Student: The target is peptide methionine sulfoxide reductase MsrA.

Target sequence: MFFRRQPPEHKMRLPSADEALPGRDTPIATSTLHAVLNTRIQPPFPEGMQQIVFGMGCFWGAERRFWQQPGIFTTAVGYCGGLTPNPTYEEVCSGLTGHNEVVLVVFDPEQTSLESLFRVFWESHDPTQGMQQGNDAGTQYRSGIYVSNMHQRTLAEVSKANYANALQDAGLDPITTEILPADAFYYAEDYHQQYLHKNPNGYCGLGGTGVRLPG

Starting minibinder: RLSPAEELREALAELEAFFRRNRGSSGSRSRSATEVAESFARNFSRYYPGDREPRPFALDQVRSWLRR

The predicted pose of the binder on its target:
């Protein structure tokens, strides 16, 4: 008889610094060219571009949602919000890095806006699910916004408040999204970059709450 | 590109509009407005360390908007 006490609980909480994997000093190798946009996915980026990082569940579908938007120079998938430097995908999935699966979004503020990007973010996933997204359970699937300056931080917080109010009006749960500095973004393996373009039959089941961001 | 001072002005403009729309609210809307103000205060020194002139008035301004 196989005993099964419960789901992998240690993967449902963030690790302490003592639990975190050591990682490495060398970045994980990945491509330099976006397979859809034909732009660089690594710095340097053209003058005037801004960056923001989003976690909203499986980063395959999340990346596609953003590269399809107007005004996007490039996207890349990676890891952010945790402790372990230069983690591998396997390490992130262990729950011992603290990292989120995320999308780097590099955009032209003359062609799009933070408000537009936050609309994509809030409306494309369920931000009320804590350490999961849909059927994907684990801290790497948590909802998060990782910001580079005070303007991004402020608009993220305002948009979160607005969306939380809209969810409340619809009888839905409170938002669990974290808003943190984008201190380090670690590129994921080349295999993951633009995955749904490279693998047309691939799956990443992102879906929103059906509630629109006001405004 | 915005300078740090311009970023603060843009942030304050967004906050003023937000608090204006939420003036007189209660329940979850009041809690959301309070959290926005508290988050601004908690994170201000990270983005404006040691800058005293705009920082004191900016924090007082946000508190004033929240109380209306």
């Amino acid at each position: 008889m196989f005993f099964r006490r419960q789901p992998p609980e240690h993967k449902m909480r963030l690790p302490s610094a003592d639990e975190a994997l050591p990682g490495r000093d060398t970045p994980i190798a990945t491509s330099t060219l976006h397979a859809v946009l034909n732009t660089r996915i690594q710095p340097p980026f053209p003058e005037g571009m801004q960056q923001i990082v989003f976690g909203m569940g499986c980063f395959w579908g999340a990346e596609r949602r953003f590269w399809q938007q107007p005004g996007i120079f490039t996207t890349a998938v990676g890891y952010c919000g945790g402790l372990t430097p230069n983690p591998t995908y396997e390490e992130v999935c262990s729950g011992l890095t603290g990292h989120n699966e995320v999308v780097l979004v590099v955009f032209d503020p003359e062609q799009t806006s933070l408000e537009s990007l936050f609309r994509v973010f809030w409306e494309s996933h369920d931000p009320t699910q804590g350490m999961q997204q849909g059927n994907d359970a684990g801290t790497q699937y948590r909802s998060g916004i990782y910001v580079s300056n005070m303007h991004q931080r402020t608009l993220a917080e305002v948009s979160k408040a607005n969306y939380a109010n809209a969810l409340q009006d619809a009888g839905l749960d409170p938002i669990t999204t974290e808003i943190l500095p984008a201190d380090a973004f670690y590129y994921a393996e080349d295999y993951h970059q633009q995955y749904l373009h490279k693998n047309p039959n691939g799956y990443c089941g992102l879906g929103g709450t059906g509630v629109r961001l006001p405004g | 590109r915005l300078s740090p001072a311009e970023e603060l002005r843009e942030a304050l403009a967004e906050l003023e509009a937000f608090f204006r729309r939420n003036r007189g609210s209660s329940g979850s809307r009041s809690r959301s407005a309070t959290e926005v103000a508290e988050s601004f205060a908690r994170n201000f020194s990270r983005y404006y360390p040691g800058d005293r002139e705009p920082r004191p008035f900016a924090l007082d301004q946000v508190r004033s908007w929240l109380r209306r």

Tutor: All structures and binding effects here come from computation, not measurement.

Student: Is replacing Y with E at binder position 47 predicted to make binding worse?

Tutor: Yes, worse, so Y47 stays. On the second helix, its ring lies against the target's N149, M150 and R153, while glutamate keeps only M150. Binder residues E7, E10 and R46 also lose contacts. A smaller, charged side chain probably cannot cover this patch.

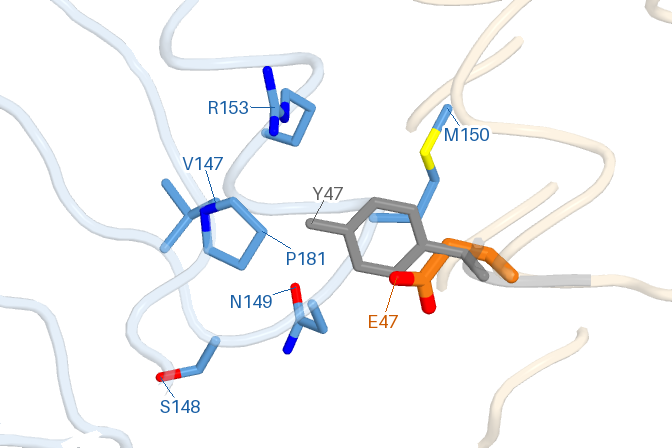
Y to E at position 47, with the old side chain gray, the new one orange, and target residues including N149, M150 and R153 blue. The close-ups each come from a single predicted structure, whose polar contacts are dashed; the discussion ignores those that don't recur across predictions.

Student: With S to L at position 32 and S to R at position 39, is predicted binding better, worse or the same?

Tutor: Far worse, and both are dropped. These serines hydrogen-bond to the target's N165 and E157, respectively. The variant cannot be placed reliably; crowding is plausible, but this step cannot separate the replacements.

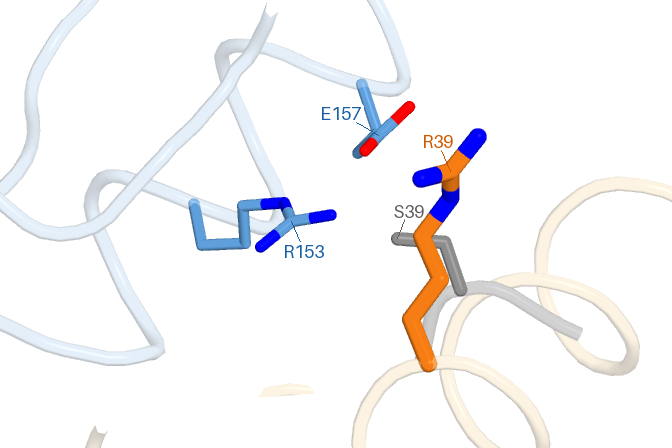
S to R at position 39, with target residues R153 and E157.

Student: Tighter or looser predicted binding after E to R at position 14?

Tutor: Much looser, so it is discarded. E14, on the first helix, rests against the target's L155. Arginine leaves the binding arrangement uncertain, perhaps because a long, positive side chain suits that nonpolar spot poorly.

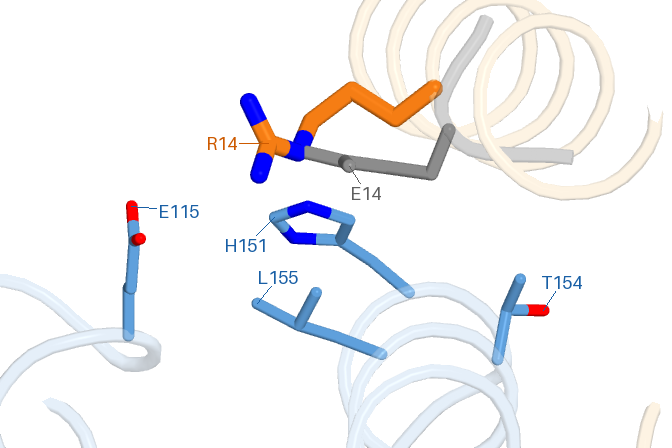
E to R at position 14, overlaid on the earlier pose, with target residues H151, T154 and L155.

Student: Is S to R at position 28 expected to weaken binding?

Tutor: No, it is about equal, and S28 stays. Serine grazes the target's N165 and Q168, whereas arginine lies along Q168 and hydrogen-bonds to it. An added bond need not bring a gain.

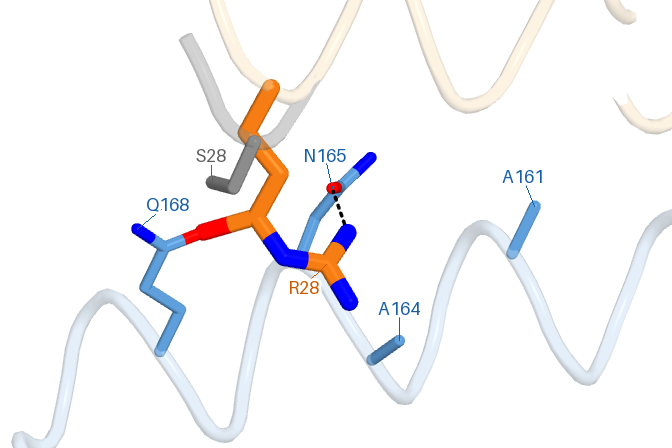
S to R at position 28, with target residues N165 and Q168.

Student: Is S to R at position 39 alone predicted to be better, worse or the same?

Tutor: Far worse, again without a dependable placement, so S39 stays. This replacement is damaging even without leucine at 32. Serine's small hydroxyl bonds to the target's E157; arginine may be too bulky there, or repelled by the target's R153.

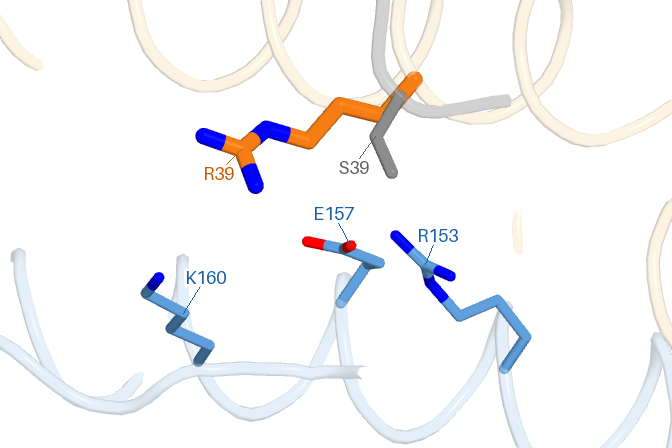
S to R at position 39, with target residues R153, E157 and K160.

Student: Tighter or looser in the predictions after F to Y at position 18 and Y to F at position 47?

Tutor: Much looser, and neither is kept. Binder F18 covers the target's V158, A161 and N162, and Y47 its N149, M150 and R153. One ring gains a hydroxyl and the other loses one. Either could matter, and there is no trustworthy structure to consult.

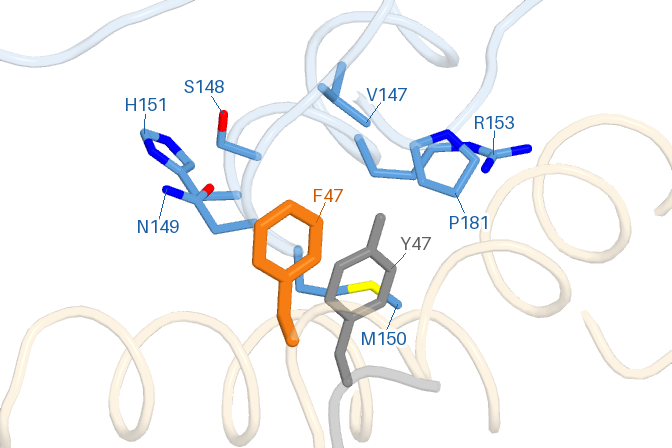
Y to F at position 47, overlaid on the earlier pose, with target residues N149, M150 and R153.

Student: Do E to V at position 14 and P to A at position 56 worsen predicted binding?

Tutor: No, they improve it, and both carry forward. Where glutamate meets only the target's L155, valine meets T154, L155 and V158, suggesting a better nonpolar fit. Binder V36 also reaches V158. Position 56 has no lasting target contact either way, though removing proline may steady the third helix. Neither replacement can take sole credit.

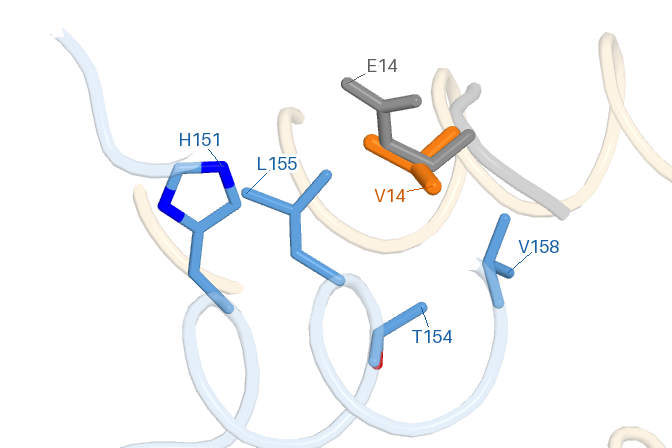
E to V at position 14, with target residues T154, L155 and V158.

Student: Is F to L at position 44 better, worse or the same as the best design so far?

Tutor: Better in the predictions, so it is kept. Phenylalanine only brushes the target's M150, while leucine settles against it, although binder V36 loses the target's V158. Leucine's shape may fit the methionine better than a flat ring does.

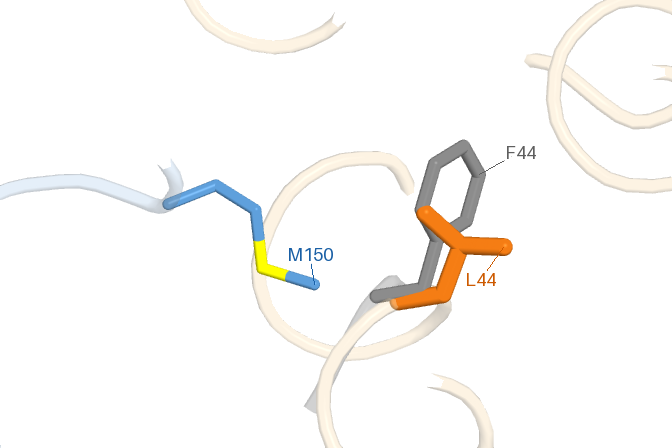
F to L at position 44, with target residue M150.

Student: Tighter or looser modelled binding after E to D at position 7?

Tutor: Tighter, and D7 is adopted. Glutamate leans on the target's N149. Aspartate keeps that contact, adds M150, and hydrogen-bonds to the backbone of M150 and H151, though binder L44 slips off M150. The shorter side chain probably positions its carboxylate well for those bonds.

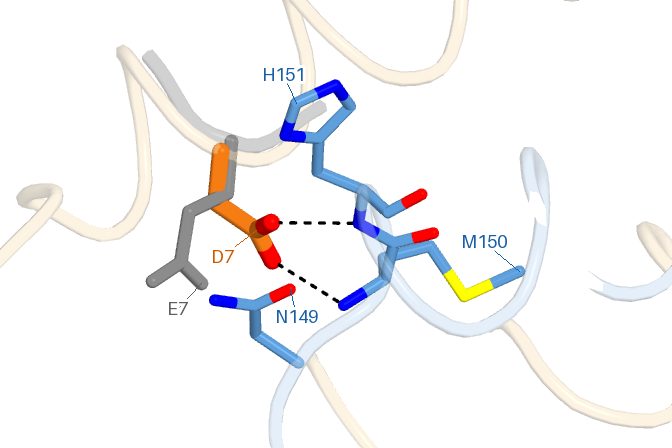
E to D at position 7, with target residues N149, M150 and H151.

Student: Is R to V at position 46 expected to bind worse?

Tutor: No, about equally, and R46 stays. Valine largely gives up arginine's contact with the target's P181. Binder S39 and N43 also lose contacts, while L8 gains the target's M150, so the changes may offset each other.

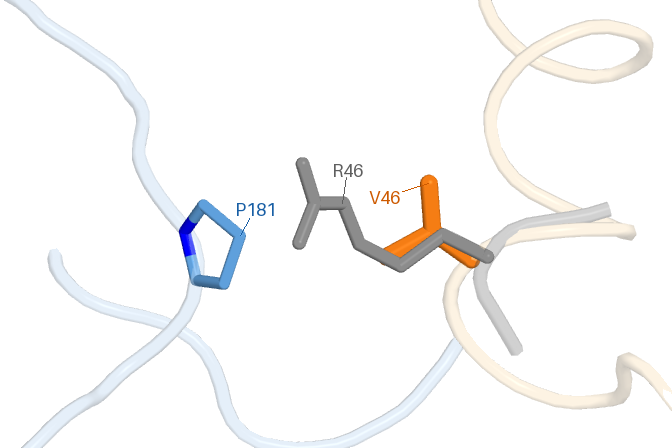
R to V at position 46, with target residue P181.

Student: Better, worse or the same with N to Q at position 22?

Tutor: Predicted to be about the same, so N22 remains. Asparagine makes no persistent contact, and the longer glutamine only skims the target's N162, apparently too lightly to matter.

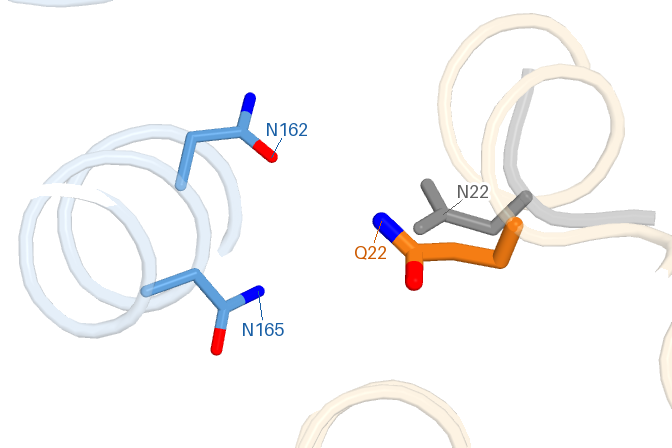
N to Q at position 22, with target residues N162 and N165.

Student: Tighter or looser computed binding after W to L at position 65?

Tutor: Tighter, and it carries forward, though neither side chain steadily contacts the target from the third helix. Binder L8 gains the target's M150, V36 its E157, and S39 a hydrogen bond to its R153, while binder V14, L15 and F18 lose contacts. The helices may settle differently, but the contacts do not clearly explain the gain.

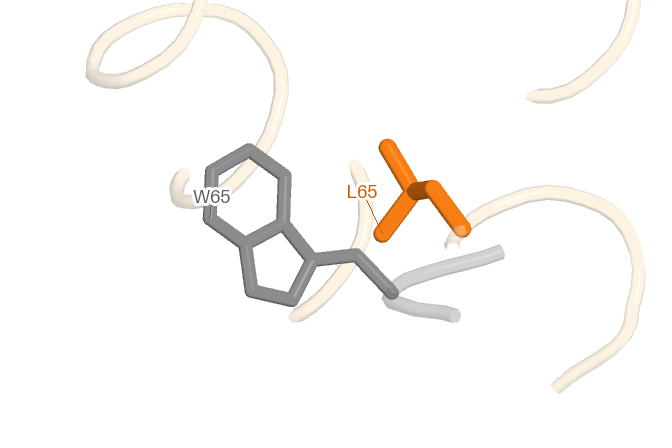
W to L at position 65, with no target residue close enough to draw.

Student: Is E to L at position 10 predicted to hurt binding?

Tutor: No, it is about equal, and E10 stays. Both side chains rest against the target's H151, so that contact seems not to need a charge.

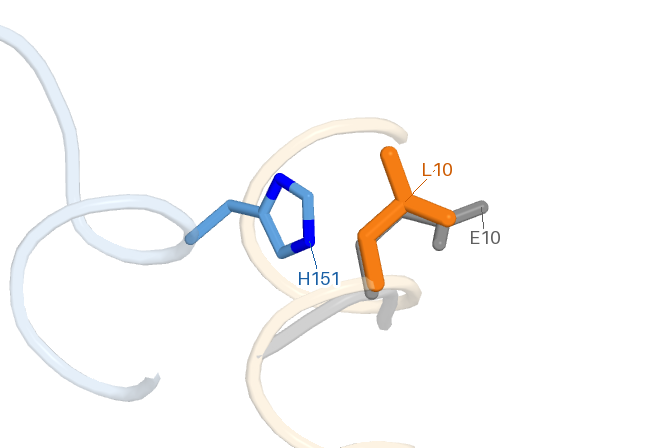
E to L at position 10, with target residue H151.

Student: Is Q to R at position 61 better, worse or the same as the best design so far?

Tutor: About the same by prediction, so Q61 stays. Neither residue engages the target from the third helix. Binder R46 no longer sits near the target's similarly charged R153, but without evident benefit.

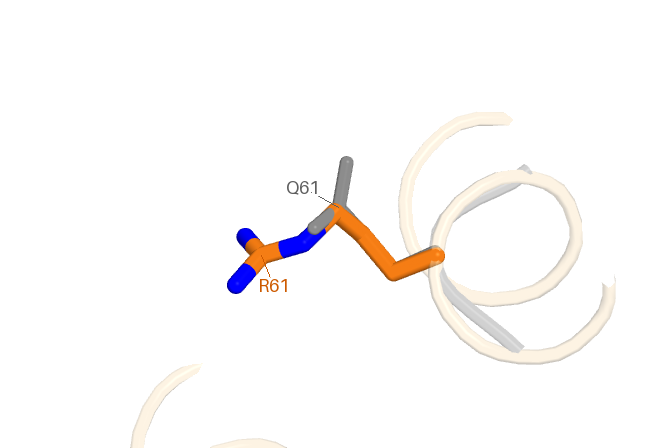
Q to R at position 61, with no target residue near enough to show.

Student: Tighter or looser after R to Q at position 1 and L to F at position 44?

Tutor: Looser in the predictions, so both are dropped. Loop position 1 goes from no stable contact to grazing the target's M49. Binder L44, by now back against the target's M150, gives way to a ring that hardly reaches it, and the contact shifts that accompanied L65 reverse. The earlier step at 44 points to phenylalanine, though glutamine may contribute.

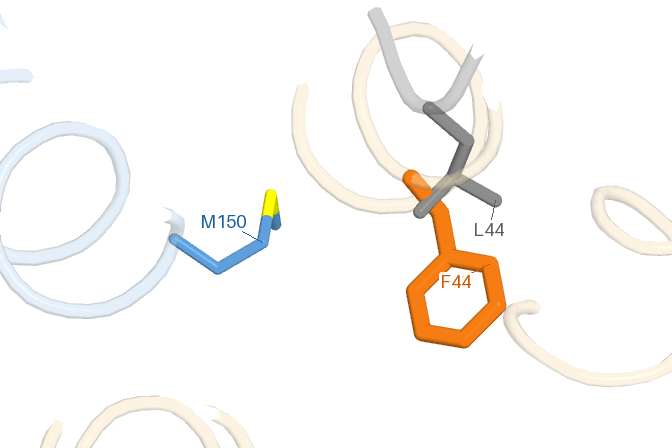
L to F at position 44, with target residue M150.

Student: Is E to R at position 16 expected to make binding worse?

Tutor: No, about equal, and E16 remains. Neither side chain keeps contact with the target, which probably explains why this first-helix position tolerates a charge reversal.

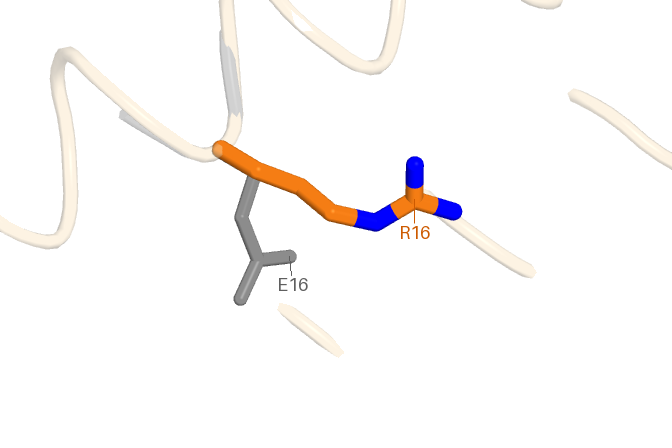
E to R at position 16, with no target residue within drawing range.

Student: Which design is best overall?

Tutor: The one carrying D7, V14, L44, A56 and L65. It is predicted to bind far better than the start, with a confidently modelled interface.

Final sequence: RLSPAEDLREALAVLEAFFRRNRGSSGSRSRSATEVAESFARNLSRYYPGDREPRAFALDQVRSLLRR

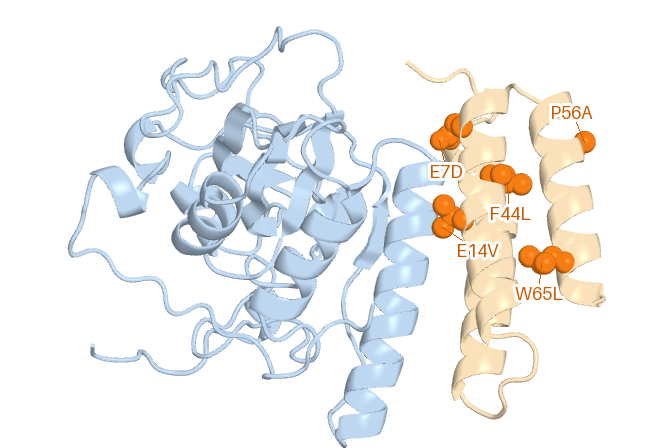
The final complex, with the target pale blue, the binder pale orange, and side chains that differ from the start as orange spheres.

Student: What does this target want from a binder?

Tutor: The predictions favor nonpolar cover for the target's M150, supplied by binder L8, A11, F40, L44, Y47 and Y48, with leucine preferred over phenylalanine at 44. Binder V14 and F18 extend that cover along the target helix from T154 to A161, though valine's benefit is seen only together with A56.

They also favor short polar side chains at the hydrogen-bonding sites: D7 for the target's backbone at M150 and H151, and S39 for its R153 and E157. Binder R29 adds a salt bridge to the target's D169. Away from the interface, leucine is preferred over tryptophan at 65.

They argue against arginine at 14 or 39, glutamate at 47, and tyrosine at 18 combined with phenylalanine at 47.